# Shaping a minibinder against a DUF4920 protein

The target is a DUF4920 domain-containing protein from Cytophagales.

Target sequence: MRKLFYIGISALLLTACQQKEVKNEQAVVAEEAVYESFGATISDDQAAPVAELIAMPGDSAYTKVRGTIVEVCQAKGCWMKLDLGNNETMRVTFKDYGFFVPKDAKGREVVIEGVALKSLTPVEELQHYAKDAGKTAEEIAAIIEPVQELSFEAVGVLMR

Starting binder: MEFAKKLLLPKSKEVEIDDKKIRINVYRVELEDGKIYFEARAREVGSDEPLPGMREVPKTSDYEKVRDEIIEKMLEILKKFLKQ

Every structure and binding outcome here is predicted, not measured.

## The sheet and the loop beside target W79

L31V/R55A/I77W likely gives a poorer binder than the reference, the best design so far and initially the starting sequence. Binder L31 rests on target D59, I77 on target Y97, and R55 on target L117 and E153 while hydrogen bonding to S151. Trimming two side chains and enlarging another may spoil this fit, but the candidate cannot be placed reliably.

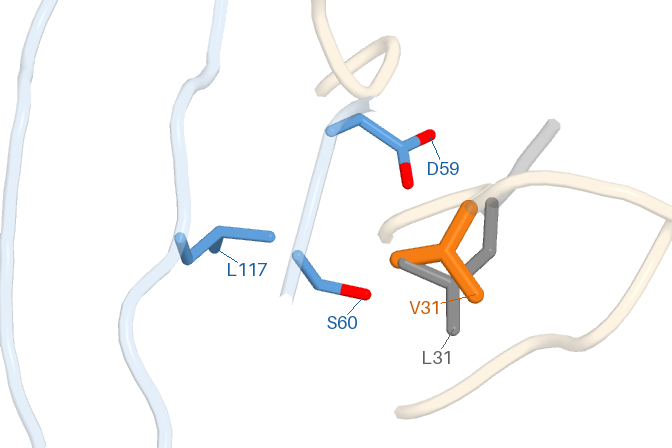
L31V near target D59, S60 and L117, with the old side chain gray, the new orange and target residues blue. These views use one predicted model apiece and draw its polar contacts as dashes; the text goes by what most predictions agree on, which may be fewer bonds.

Were the binder to take on L7V/R41M/E49N, predicted binding would hardly change. Binder L7 grazes target E125, and E49 meets target Q74, A75 and W79. Binder R41 pairs with target E149 but sits near positive R91, so methionine may remove attraction and repulsion together. The new pose is uncertain, and a tie leaves the reference in place.

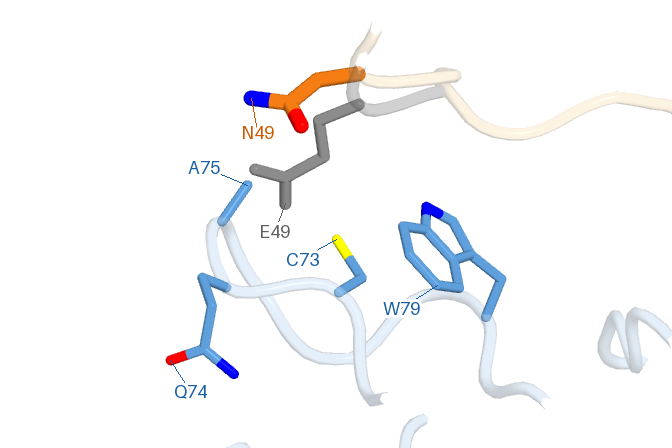
E49N near target Q74, A75 and W79.

N25S/L31Q/P50N is predicted to weaken the interaction. Binder N25 has no lasting partner, whereas L31 touches target D59 and P50 lies against target W79 and R91. Polar replacements may pack less well, though no dependable pose confirms this.

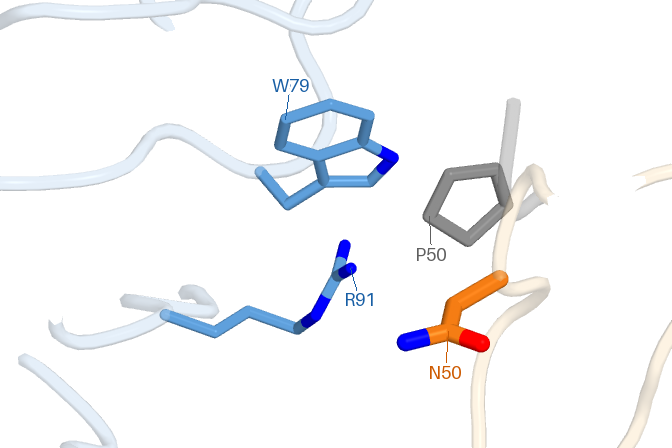
P50N beside target W79 and R91.

The E49L candidate is expected to bind about as well as the reference. Leucine gives up glutamate's hydrogen bonds to the target backbone at Q74 and A75 and its contact with W79, suggesting that these contribute little here.

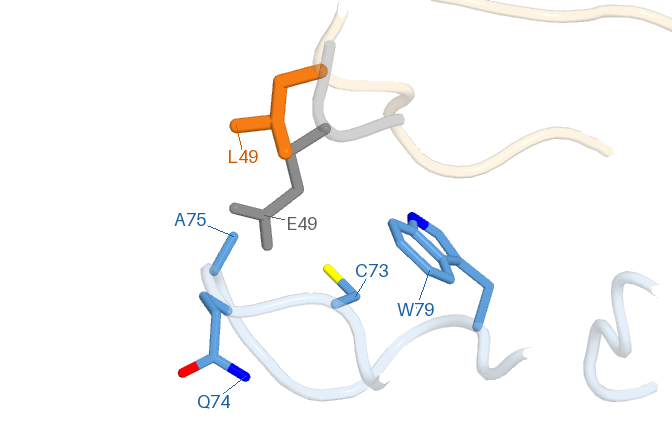
E49L near target Q74, A75 and W79.

## The first strand and the patch around target D59

Put simply, F3Q/G53W/K80N loosens the predicted grip. Binder F3 covers target K118, S119 and Q148, the G53 backbone hydrogen bonds to target Y97, and binder K80 has no regular partner. Lost aromatic packing or tryptophan's bulk could be responsible, but the pose is unresolved.

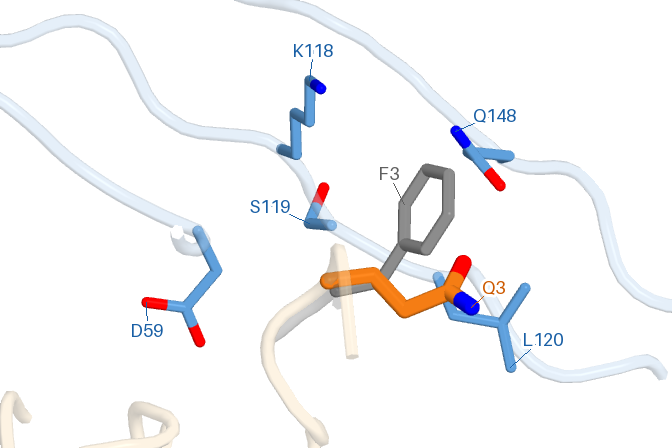
F3Q near target K118, S119 and Q148.

Computationally, the binder carrying A4K/L8E/E49M binds less favorably than the reference. In the binder's first strand, A4 pairs backbones with target K118 and L120, while L8 rests on target Y129 and hydrogen bonds through its backbone to E125. Glutamate there might repel E125, and methionine replaces the binder's loop contact with target W79. Without a trustworthy pose, the cause remains open.

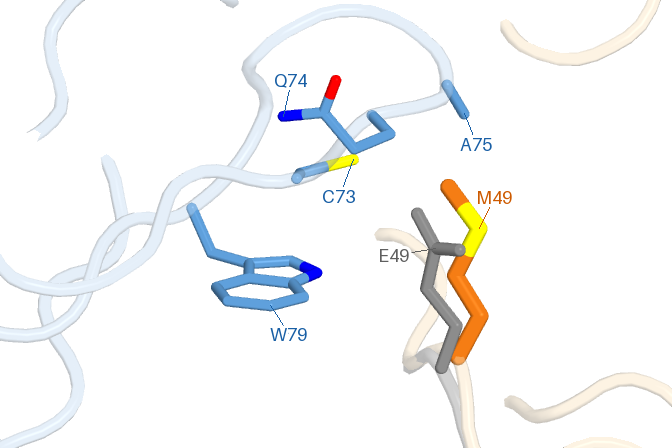
E49M, overlaid on the earlier pose, near target Q74, A75 and W79.

Y27I/E32R/P52I is predicted to be on par with the reference. Binder R32 turns a like-charge encounter with target D59 into a salt bridge. Position 27 moves from target Y129 to P122, and position 52 keeps its packing on target Y97 but loses C78. The pose shifts and binder A4 loses its backbone bond to target K118, so gains and losses may cancel.

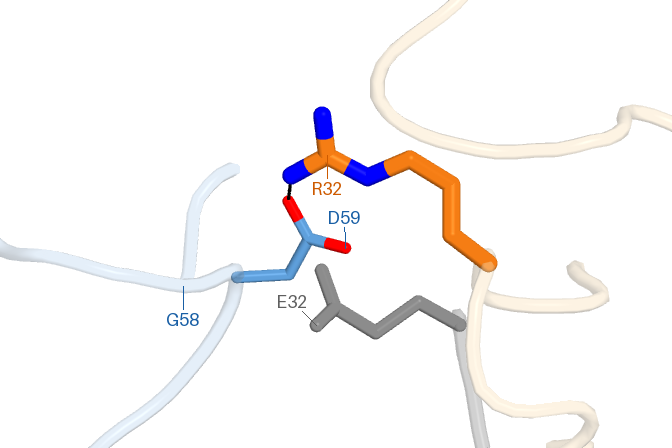
E32R beside target G58 and D59.

With E2S/L31F/P52L, the modelled result is improved binding, and this candidate becomes the reference. Binder S2 hydrogen bonds to the backbone of target D59, which glutamate only brushed. In the third strand, F31 reaches beyond target D59 to S60 and L117, while binder L52 retains packing against target C78 and Y97. Binder E49 also gains salt bridges to target K81 and R91. Less negative charge and a broader ring near D59 plausibly help, though neither is tested alone.

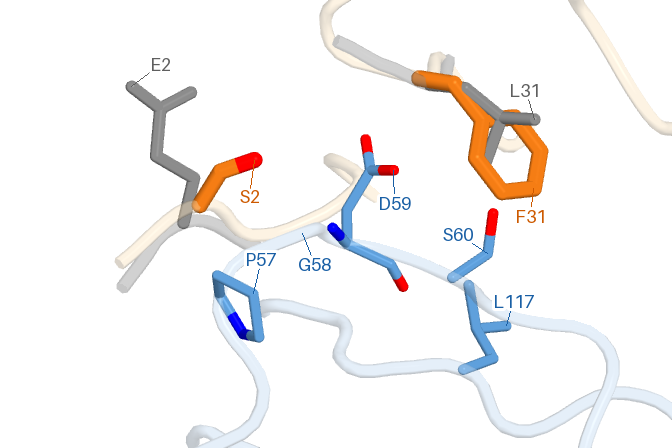
L31F and E2S near target G58, D59, S60 and L117.

M1Q/K6R/G53A strengthens the computed interaction and is carried forward. Binder R6 keeps lysine's backbone bond to target L120 and salt bridge to E149, and adds a hydrogen bond to S119, as suits arginine's several donor groups. Binder Q1 trades packing on target A55 and K118 for a bond to the I54 backbone, while binder A53 preserves the backbone bond to target Y97. The three effects cannot be separated.

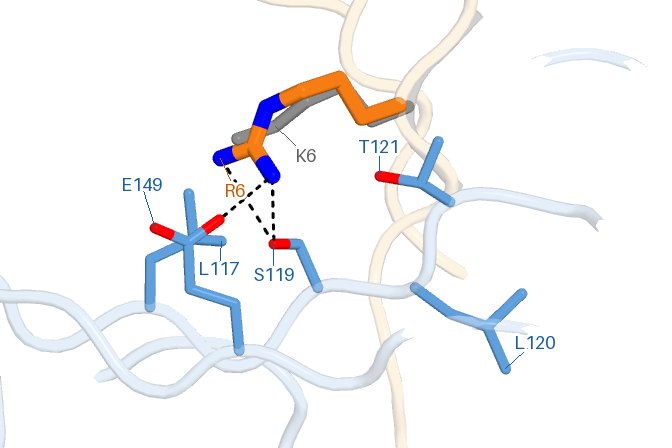
K6R near target S119, L120 and E149.

## The patch around target C78 and the helix bearing E125

The F81I candidate is expected to bind more tightly, and becomes the reference. At the end of the binder's helix, isoleucine still nestles against target K76, C78 and F100, although a backbone hydrogen bond to K76 disappears. A smaller, branched hydrophobe may fit better, but the contacts alone do not explain the gain.

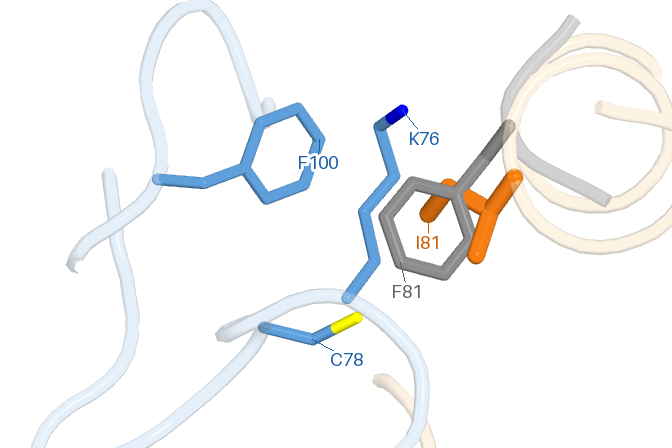
F81I against target K76, C78 and F100.

F31H/E49A/L52M makes the modelled binder hold less tightly. Binder H31 hydrogen bonds to target D59 but lets go of S60 and L117. Alanine forfeits the salt bridges to target K81 and R91, and methionine keeps target Y97 but loses C78. Any of these losses could contribute.

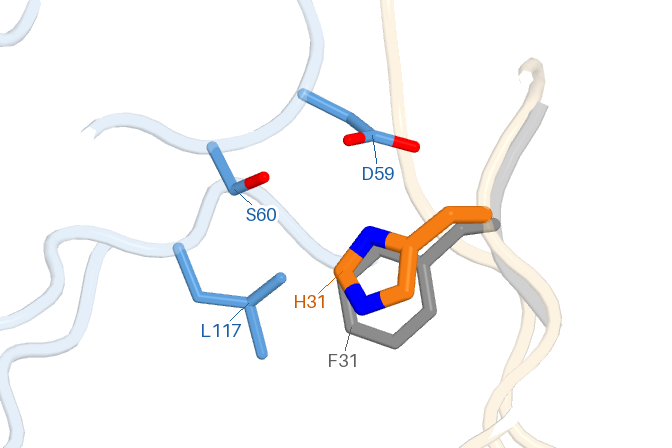
F31H near target D59, S60 and L117.

Computationally, the binder carrying L7Y binds comparably to the reference, so leucine stays. Tyrosine lies against target P122 as well as E125, but the larger side chain apparently offers little at this first-strand position.

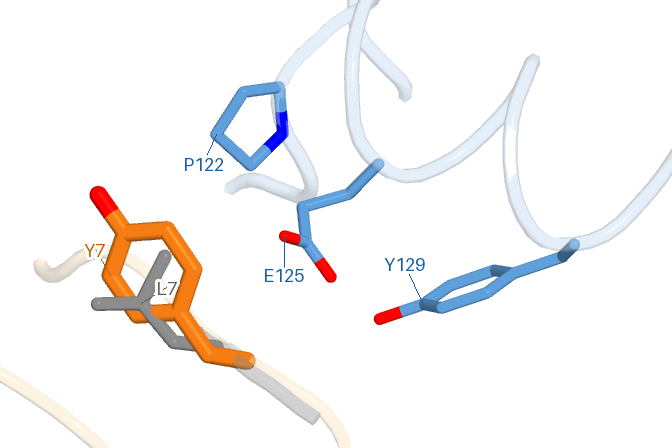
L7Y near target P122, E125 and Y129.

L51V is predicted to give a far poorer binder. In the binder's fifth strand, leucine only skims target C73, A75, C78, W79 and R91, and valine skims just the last three. Such light contacts do not explain so large a drop. Valine's shorter reach, or its branching next to the backbone, may disturb the local fit.

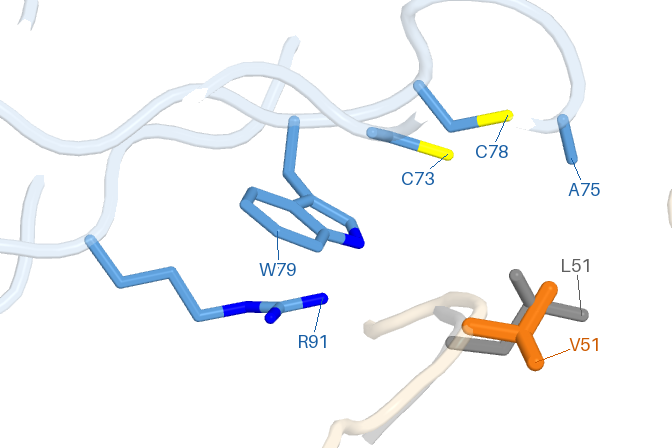
L51V near target C73, A75, C78, W79 and R91.

Were the binder to adopt E49K/L52Y/I77A, the expected result would be a large loss of binding. The charge reversal exchanges salt bridges with target K81 and R91 for one with E71. Binder Y52 adds hydrogen bonds to the target backbone at F94 and Y97, and binder A77 still touches Y97 with a much smaller side chain. Binder L8 also loses its bond to target E125. The new polar contacts apparently fail to compensate.

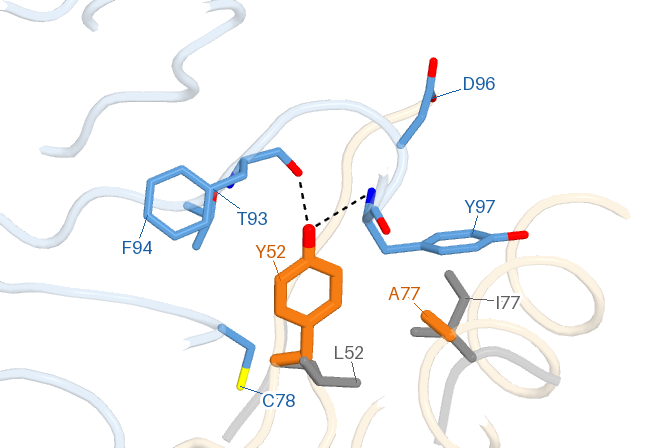
L52Y and I77A near target C78, F94 and Y97.

## The strands facing target L120, Y97 and Y129

F3T/R6Y/A53Y weakens the predicted interaction. Threonine abandons phenylalanine's packing on target K118, S119, L120 and Q148. Binder Y6 lies on target L120 and P122 but lacks arginine's links to S119 and E149, while binder Y53 adds contact with target R91. The pose shifts, perhaps because the binder's N-terminal segment is less firmly anchored.

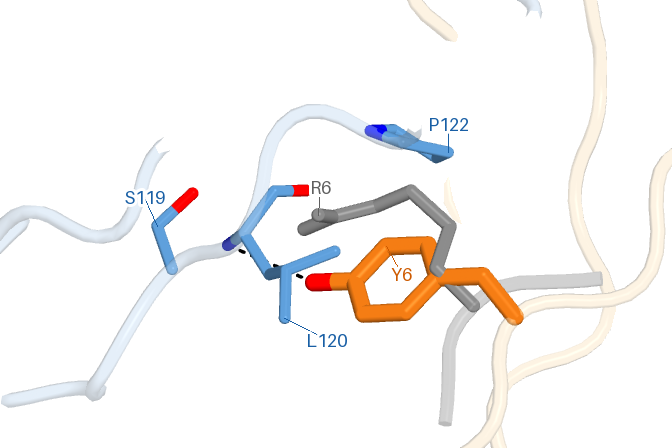
R6Y near target S119, L120 and P122, with the old binder overlaid on the new pose.

The Y37L/M54L/L82Y candidate is expected to bind more tightly than the reference and replaces it. Binder L54 settles against target Y97, which methionine only grazed, and binder Y82 reaches target A75 from a previously unengaged position. Position 37 still has no stable target contact, while binder R43 gains one with target Y129. Broader packing is a plausible cause, though no substitution can be credited alone.

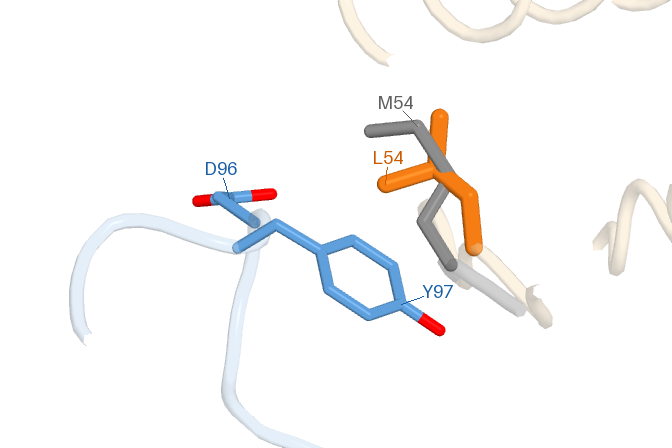
M54L beside target D96 and Y97.

L8D/R43L/R55V makes the binder stick less tightly in the prediction. Binder D8 hydrogen bonds to target H128 but brings negative charge close to E125. Binder L43 loses target Y129, and V55 gives up target L117 and S151, scarcely reaching E153. Repulsion and shortened side chains may both count against it.

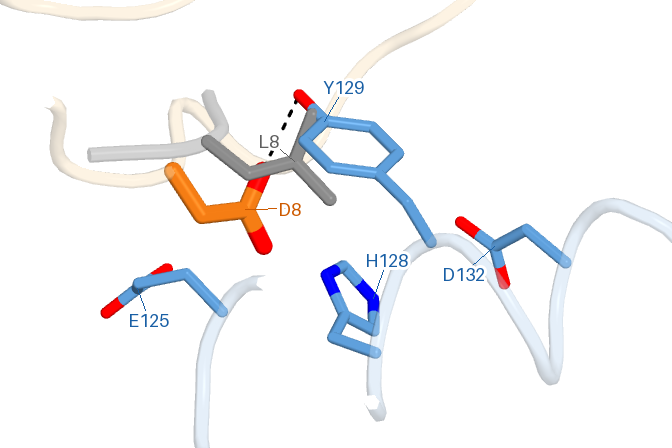
L8D near target E125, H128, Y129 and D132.

## What the target asks of a binder

The best design combines E2S/L31F/P52L, M1Q/K6R/G53A, F81I and Y37L/M54L/L82Y. It is predicted to bind far better than the start, with a confidently modelled interface.

Final binder: QSFAKRLLLPKSKEVEIDDKKIRINVYRVEFEDGKILFEARAREVGSDEPLLALREVPKTSDYEKVRDEIIEKMLEILKKIYKQ

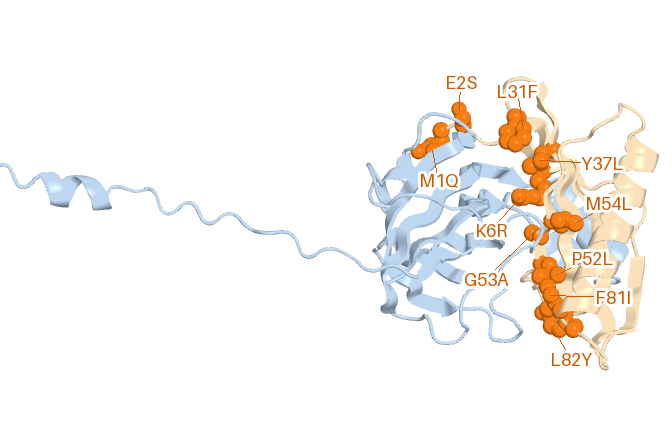
The final complex, with the target pale blue, the binder pale orange and side chains that differ from the start as orange spheres.

The predictions favor a first strand that pairs with target K118 and L120 through the backbones of binder A4 and R6. Around it, they favor an aromatic ring at binder position 3, arginine at 6 for target S119 and E149, and leucine at 8 for target H128 and Y129. Near target D59, the preferred combination includes a small polar residue at binder position 2 and phenylalanine at 31.

The target patch of C78, Y97 and F100 appears to suit aliphatic side chains: binder L52, L54, I77 and I81. Binder E49 supplies an acid for target K81 and R91, and binder R55 spans target L117, S151 and E153. Isoleucine at 81 and leucine at 51 have the clearest support, since single substitutions test them.

The predictions argue strongly against valine at binder position 51. More tentatively, because the evidence comes from grouped substitutions, they disfavor an acid at 8, a short side chain at 55, polar replacements at 3 or 31, and removing E49 once its salt bridges have formed.